The target is a KTSC domain-containing protein from Sphingobacteriaceae: MLKEATITLRGKTTTIKYIVVGVDKIDHAIVTWENGERTTFYKGLYGVKNRWETKDMPADLIDLLSEIFEKETPVQMDVDIYG

The starting binder is a nanobody: QVQLVESGGGLVQAGGSLRLSCAVSGRTSSINAMGWFRQAPGKEREFVAGILSVLGATYVADSAKGRFTISRDNAKNSVYLQMDSLKPEDTALYYCAADQQDTGYIRFSADYDYYWGQGTQVTVSS

Co-folded model of the target and the binder:
């Protein structure tokens, strides 16, 4: 089932539907906005750990969504971290 | 709580095509994602293709991209893997898998706790 979240950014409140998906070692989140459009955010897209990014999105939105998506993903304990 | 039965495997020459089917029964309304995995002799089980139940988004492993297509028939509670341009390295036991966990996270990985089918053998001769 899609999860729902209510987010508030710059005084505006919106509801999103989302699902977090892991394919092999790549995690991403698919967000459906209130207008029905979909945006995909990729974990670590630009090399920042636990940051879920896509092109042309404001950093404050990225930070807020990253916190939401991180709550859905299992914590992974890496013995060898590749940088 | 769900049962998965694969079919459609067989022997095919390189360059040929096969269509695998996975019939799903039981508590199908709680399935969040389905996928195909494969395991060749002496290798670990690996992801091939997956599909999300609600969004219908599909994923295909790099080794199969452009050659394999996953699809779903909700009326028949079935998931399909169309395999084109088959190569000998595609020879493997192919498994259908279903994710029923009620979480906001769906993982397409061989070590994830799926319901698994029994597998159907695909053999590609050179």

The site centres on the target's hydrophobic strand from Ile19 to Val23. The binder's CDR3 loop pairs with its backbone, while CDR2 covers target Val21, Val23 and nearby Leu2, His28, Ile30 and Arg38. Numbering is sequential along each chain, without an antibody scheme.

All structures and binding outcomes here are computed, not measured. Each variant changes the working design, the best binder so far.

Q: Would you expect phenylalanine in place of Leu52, isoleucine in place of Leu55, valine in place of Ala57 and tyrosine in place of Thr103 to loosen the binder's hold? Leu52 rests on target Val21, and Leu55 on target Leu2, Ile30 and Arg38; the others make only glancing contact.

A: Yes, the predicted hold loosens greatly, and no reliable pose emerges. Crowding around CDR2 is possible, but no single change can be blamed.

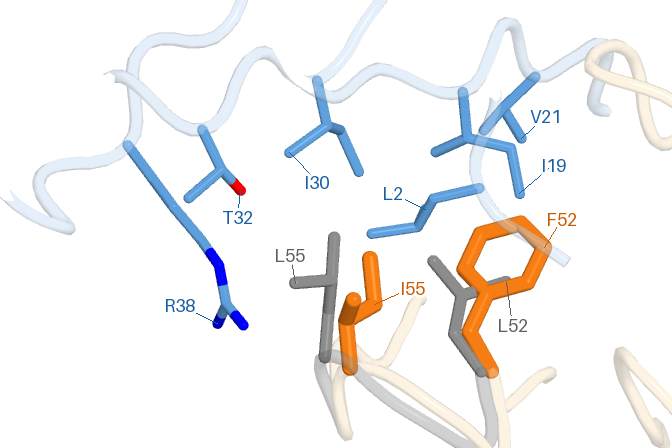
Isoleucine in place of Leu55 and phenylalanine in place of Leu52, old side chains gray and new orange, with target Leu2, Val21, Ile30 and Arg38 in blue. These views use one predicted model apiece and draw its polar contacts as dashes; some don't hold up in repeat predictions, and the text doesn't count them.

Q: Is a variant with isoleucine in place of Leu52, threonine in place of Val54, tyrosine in place of Thr103 and leucine in place of Phe108 worth pursuing? Leu52 and Phe108 share target Val21, Phe108 also covers target Val23, and Val54 meets target Leu2.

A: No, it is predicted to bind worse. Its placement is too uncertain for contacts to explain why.

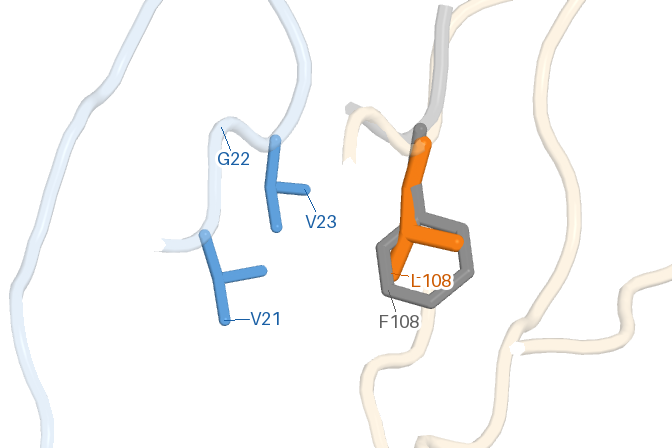
Leucine in place of Phe108, beside target Val21, Gly22 and Val23.

Q: Suppose the binder had asparagine in place of Gly104, phenylalanine in place of Tyr105, tyrosine in place of Ile106 and isoleucine in place of Phe108. Would it become a poorer binder? Tyr105 hydrogen-bonds to target Asp27, and the rest pair with the target's backbone.

A: Yes, a poorer one by prediction, with no dependable pose. Reshaping so much of CDR3 may disturb the strand pairing.

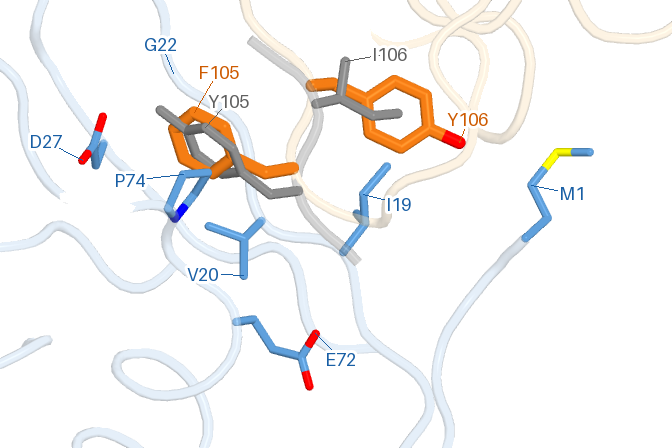
Phenylalanine in place of Tyr105 and tyrosine in place of Ile106, near target Ile19, Val20 and Asp27.

Q: Could you tell me whether valine in place of Ile106 improves or spoils binding? The isoleucine lies against target Ile19 and forms backbone hydrogen bonds with target Val20 and Gly22.

A: It improves predicted binding and joins the working design. The backbone bonds persist, and binder Arg107 now meets target Gly22, although contacts with target Ile19 and Asp27, among others, lapse. Valine keeps the branched shape that suits a strand, and its smaller size may ease the fit.

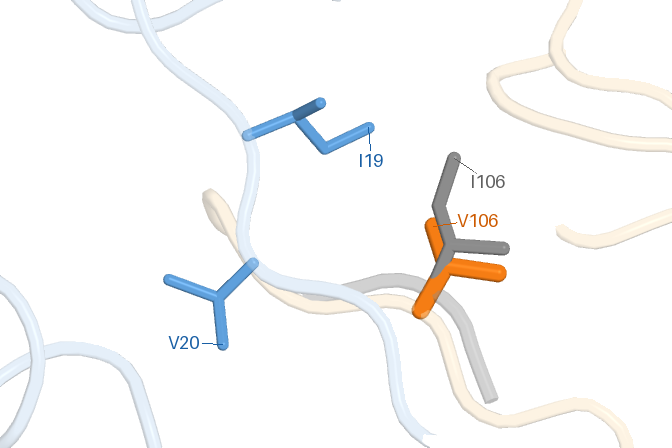
Valine in place of Ile106, beside target Ile19 and Val20.

Q: Would you expect arginine in place of Gly104 to loosen the hold? The glycine's backbone hydrogen-bonds to target Val20 and Glu72.

A: Yes, the modelled hold loosens. Arginine lies against target Lys3 and Glu72 but loses those bonds. In this setting, their loss and the nearby positive charge of Lys3 probably outweigh the added packing.

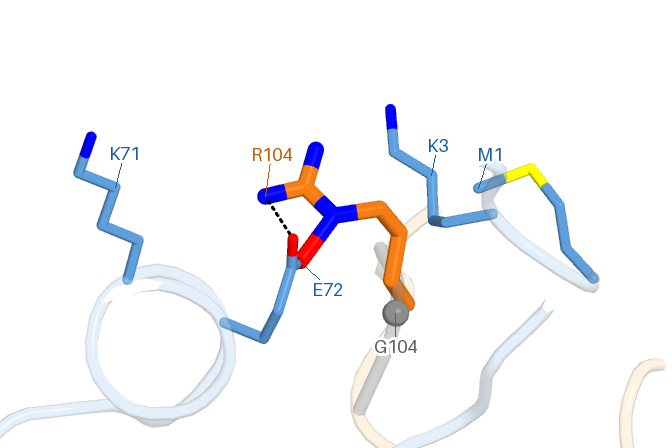
Arginine in place of Gly104, near target Lys3 and Glu72.

Q: Is glutamate in place of Leu52, which now covers target Ile19 and Val21, worth pursuing?

A: No, computed binding is worse. Glutamate only grazes Ile19 and leaves Val21, probably because a charged group gains little by giving up water for this greasy surface.

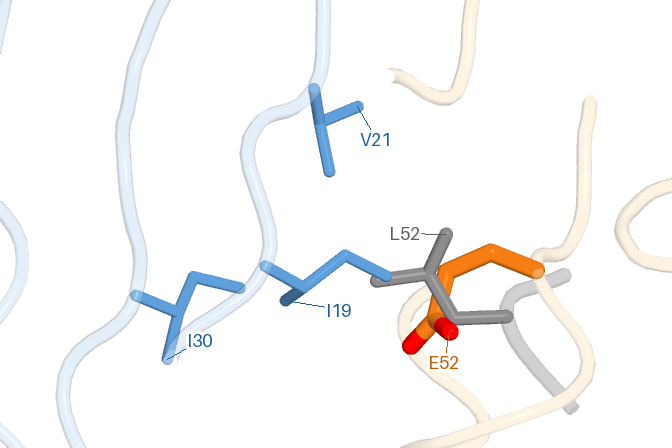
Glutamate in place of Leu52, near target Ile19, Val21 and Ile30.

Q: Suppose tryptophan stood in place of Val106, the backbone partner of target Val20 and Gly22. Would the binder be poorer?

A: Yes, it is predicted to be far poorer, and cannot be placed with confidence. The large ring probably lacks room where the backbones meet.

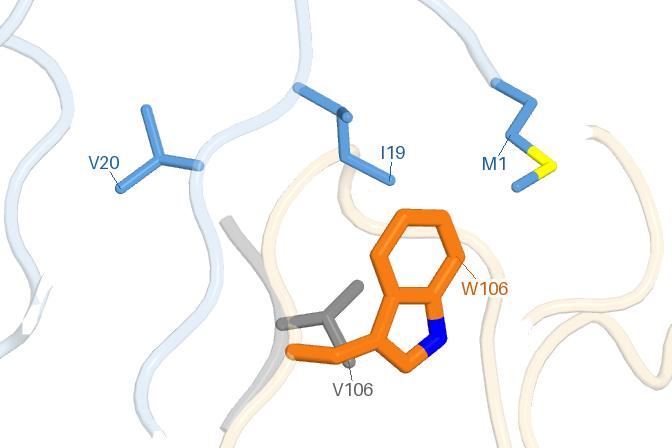
Tryptophan in place of Val106, near target Met1, Ile19 and Val20.

Q: Do tryptophan in place of Gly104 and leucine in place of Phe108 together improve or spoil binding? Both old residues pair with the target strand, and Phe108 covers target Val21 and Val23.

A: They spoil predicted binding badly, leaving no trustworthy pose. Altering both ends of the paired segment may unseat it.

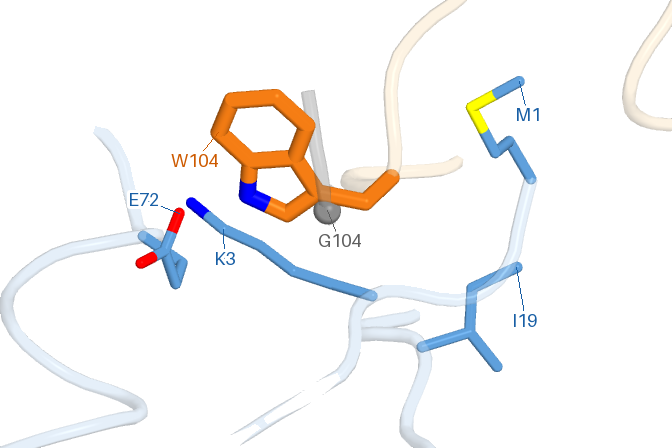
Tryptophan in place of Gly104, near target Lys3, Ile19 and Glu72.

Q: Would you expect valine in place of Leu52, leucine in place of both Tyr105 and Val106, and serine in place of Arg107 to loosen the hold? All line the target strand, and Tyr105 also reaches target Thr73 and Pro74.

A: Yes, the computed hold loosens sharply. The pose is unresolved, so lost packing along the strand is only a guess at the cause.

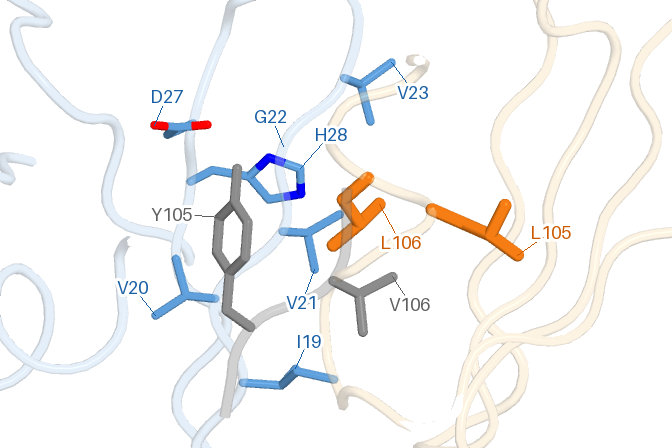
Leucine in place of both Tyr105 and Val106, laid onto the earlier pose beside target Ile19 through Val23.

Q: Is phenylalanine in place of Leu52 worth pursuing alone? The leucine sits on target Ile19 and Val21.

A: No, it is predicted to bind far worse, with no convincing pose. Being hydrophobic seems insufficient here; a rigid ring may not fit the space leucine fills.

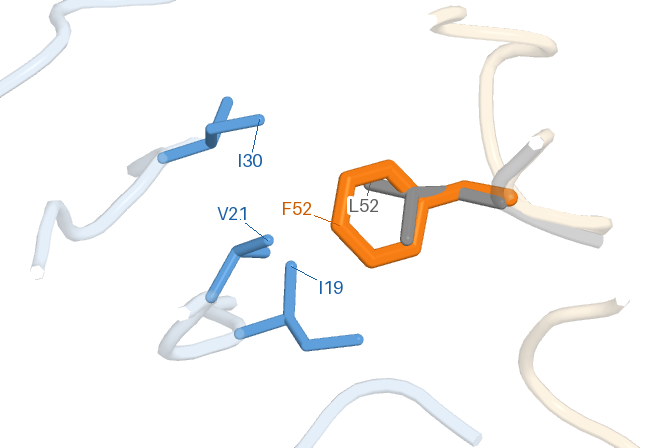
Phenylalanine in place of Leu52, laid onto the earlier pose near target Ile19, Val21 and Ile30.

Q: Suppose isoleucine stood in place of both Leu55 and Thr103. Would the binder be poorer? Leu55 contacts target Leu2, Ile30 and Arg38, while Thr103 skims target Met1 and Lys3.

A: No, it is predicted to be about as good, and the working design stays. Binder Ile55 keeps the same packing partners, though not the backbone's hydrogen bond to target Arg38, and Ile103 remains peripheral. That similarity may explain the tie.

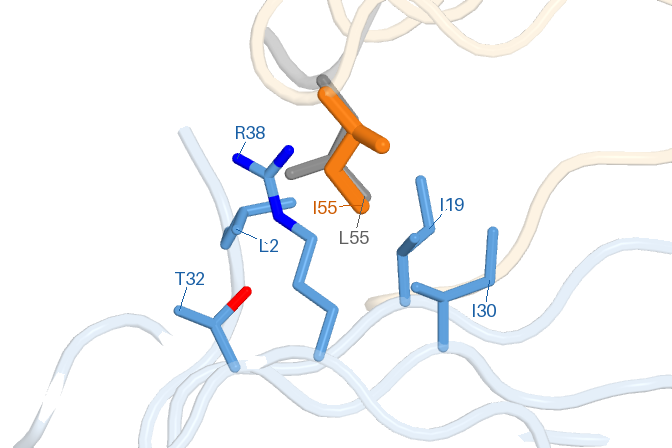
Isoleucine in place of Leu55, near target Leu2, Ile30 and Arg38.

Q: Could you say whether glutamate in place of Val54 and leucine in place of Ala57 improve or spoil binding? Val54 leans on target Leu2, and Ala57 scarcely reaches target Ile30.

A: They improve modelled binding, and both are kept. Glu54 still leans on target Leu2 and adds a hydrogen bond to its backbone, while Leu57 settles against target Ile30. Binder Val106 also gains contact with target Val21. The longer reach of either new side chain could be responsible.

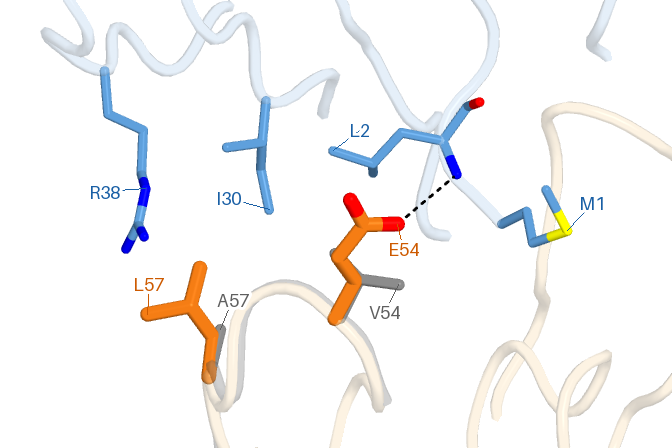
Glutamate in place of Val54 and leucine in place of Ala57, near target Leu2 and Ile30.

Q: Would you expect isoleucine in place of Leu52 and alanine in place of Leu55 to loosen the hold? The first covers target Ile19 and Val21, the second target Leu2, Ile30 and Arg38.

A: Yes, it is predicted to loosen. Ile52 keeps its partners and adds target Met1, but Ala55 offers only a backbone hydrogen bond to target Arg38. Lost packing at 55 is the likelier cause, though it is not tested alone.

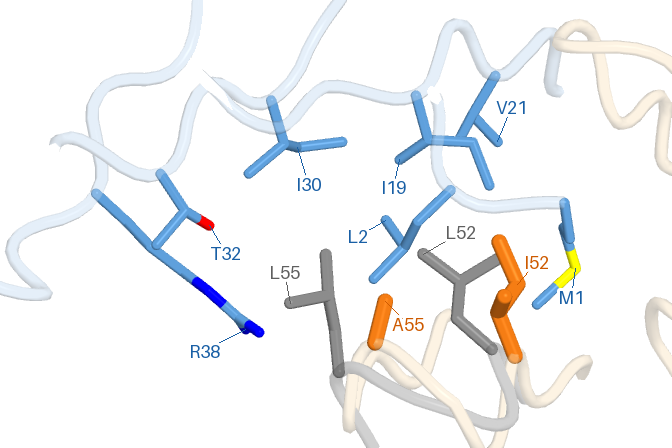
Alanine in place of Leu55 and isoleucine in place of Leu52, near target Ile19, Val21, Ile30 and Arg38.

Q: Is a variant with lysine in place of Asn32, isoleucine in place of Leu57, arginine in place of Gly104 and tryptophan in place of Tyr114 worth pursuing? Asn32 hydrogen-bonds to target Met1, Leu57 touches target Ile30, Gly104 bonds to target Val20 and Glu72, and Tyr114 has no lasting contact.

A: Yes, it is predicted to bind far better and becomes the working design. This time Arg104 keeps glycine's backbone bonds. It also forms a salt bridge with target Glu72, lies against target Tyr18 and hydrogen-bonds to the backbone of target Lys3 and Glu4. Further salt bridges join binder Glu54 to target Lys17 and binder Asp102 to target Lys3.

Ile57 stays on target Ile30, Lys32 brushes target Ile19, and Trp114 finds no steady partner. Since arginine alone fares worse in the earlier design, its value seems to depend on the surrounding residues, and the credit belongs to the set.

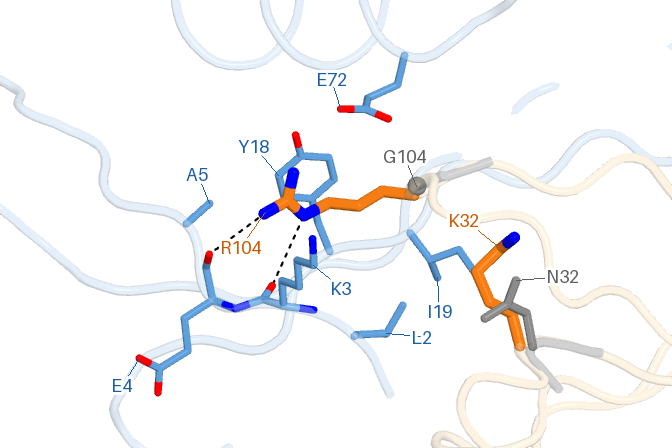
Arginine in place of Gly104 and lysine in place of Asn32, near target Lys3, Glu4, Tyr18, Ile19 and Glu72.

Q: Suppose aspartate stood in place of Tyr59, which covers target Val21, Val23 and His28 and hydrogen-bonds to that histidine. Would the binder be poorer?

A: Yes, far poorer by prediction, with no settled pose. A short, charged side chain probably cannot replace a ring over this largely nonpolar patch.

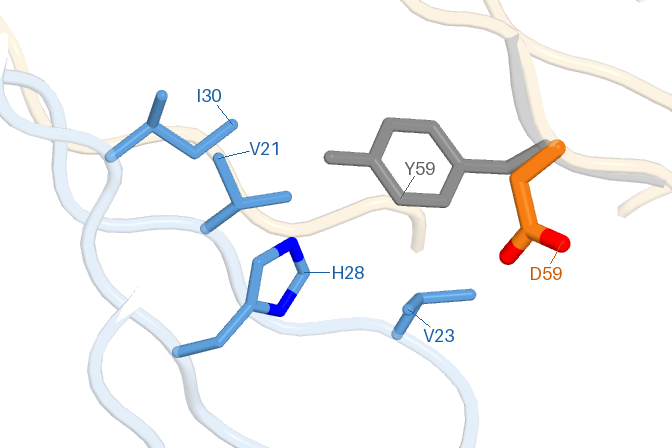
Aspartate in place of Tyr59, laid onto the earlier pose near target Val21, Val23 and His28.

Q: Do phenylalanine in place of Ser29, asparagine in place of Lys32, valine in place of Glu54 and glycine in place of Arg104 improve or spoil binding? Glu54 and Arg104 bridge to target Lys17 and Glu72 respectively; the others touch little or nothing.

A: They spoil computed binding. Those salt bridges vanish, as does the one from binder Asp102 to target Lys3, and Phe29 adds no stable contact. Losing this polar network is the likely cost.

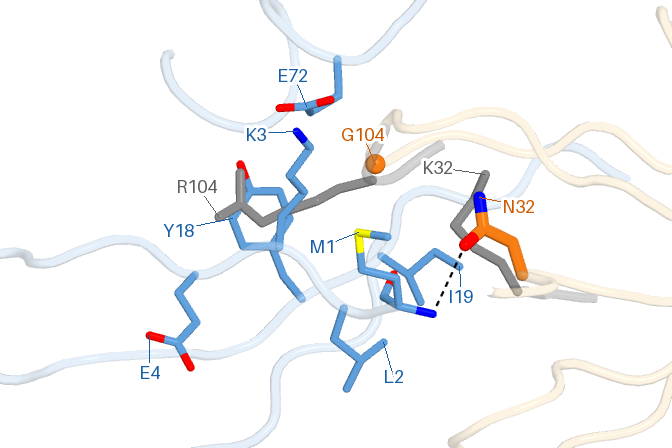
Glycine in place of Arg104 and asparagine in place of Lys32, near target Met1, Lys3, Tyr18 and Glu72.

Q: Would you expect a looser hold with asparagine in place of Lys32, valine in place of Glu54 and glycine in place of Arg104, now joined by phenylalanine in place of Met34? The methionine has no regular target partner.

A: Yes, the predicted hold loosens again. The same salt bridges disappear, and Phe34 does not engage the target. This points to the shared reversions without separating them.

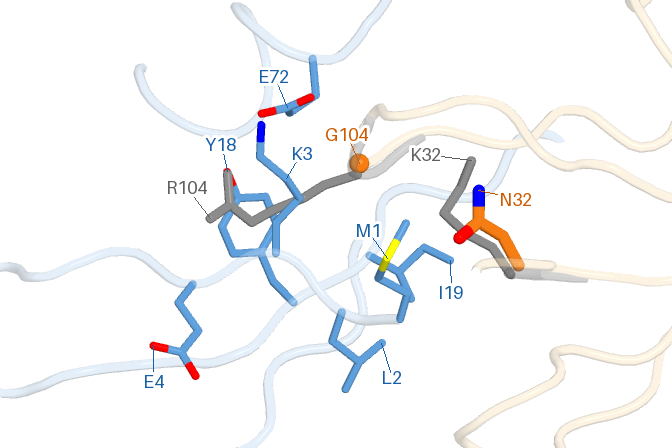
Glycine in place of Arg104 and asparagine in place of Lys32, with target Lys3, Glu4, Ile19 and Glu72.

Q: Is a variant with asparagine in place of Ser30, tryptophan in place of Glu54, phenylalanine in place of Tyr59 and serine in place of Thr103 worth pursuing? Glu54 bonds to target Leu2 and Lys17, Tyr59 bonds to target His28, and the others merely skim the surface.

A: No, modelled binding is far worse. The pose moves, taking binder Leu52 off target Ile19 and Val21. Trp54 lies on target Met1 and Ile19, and Phe59 still covers its patch, but neither makes the old polar bonds. Their loss, tryptophan's bulk or both may be to blame.

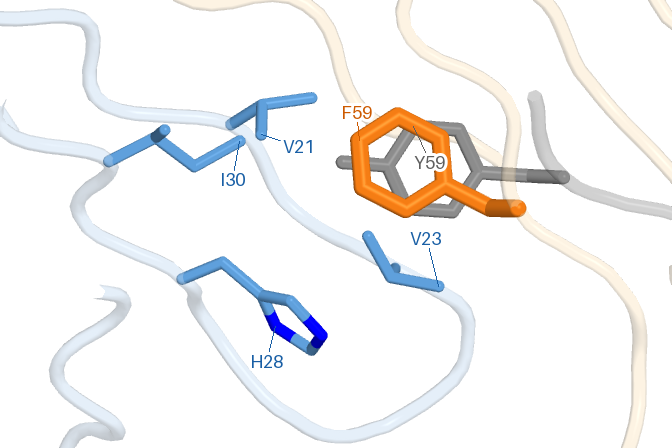
Phenylalanine in place of Tyr59, near target Val21, Val23, His28 and Ile30.

Q: Could you tell me whether serine in place of Val106 improves or spoils binding? The valine now nestles against target Ile19 and Val21 while pairing with target Val20 and Gly22.

A: It spoils predicted binding severely. The binder shifts, Ser106 has no lasting contact, and binder Glu54 loses its bridge to target Lys17. A small, branched hydrophobic side chain apparently helps keep the backbones aligned.

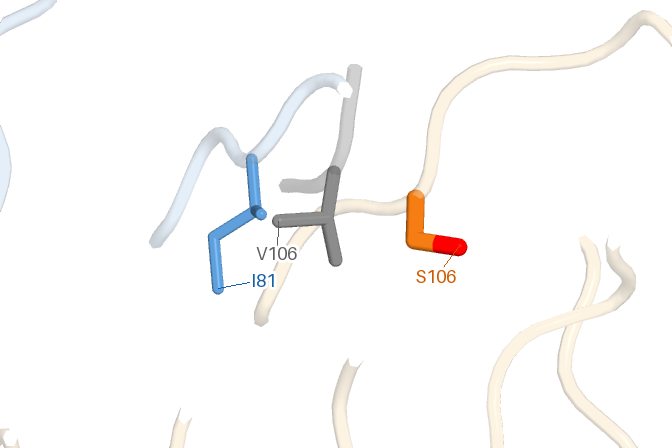
Serine in place of Val106, with the old binder laid onto the new pose near target Ile81.

The best design overall carries Lys32, Glu54, Ile57, Arg104, Val106 and Trp114, and is predicted to bind far better than the start, with a confidently modelled interface: QVQLVESGGGLVQAGGSLRLSCAVSGRTSSIKAMGWFRQAPGKEREFVAGILSELGITYVADSAKGRFTISRDNAKNSVYLQMDSLKPEDTALYYCAADQQDTRYVRFSADYDWYWGQGTQVTVSS

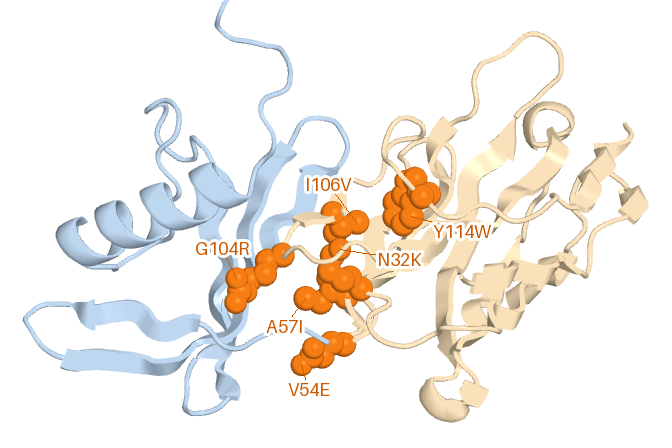
The whole final complex, target pale blue and binder pale orange, with side chains that differ from the start as orange spheres.

The predictions favor a binder whose positions 104, 106 and 108 pair with the backbone of target Val20 and Gly22. Valine does best among the residues tried at 106. The aromatic Tyr105 and Phe108 pack alongside, although their replacements are only tested in groups. In CDR2, the favored side chains are leucine at 52, leucine or isoleucine at 55 and 57, and tyrosine at 59, which together cover target Ile19, Val21, Val23, His28 and Ile30.

At the rim, the predictions favor complementary charges: binder Glu54 with target Lys17, binder Asp102 with target Lys3, and binder Arg104 with target Glu72, in a setting where the arginine keeps its backbone bonds. They argue against large rings at binder positions 52 and 106, acidic residues at 52 and 59, serine at 106 and, less certainly, trimming 55 to alanine.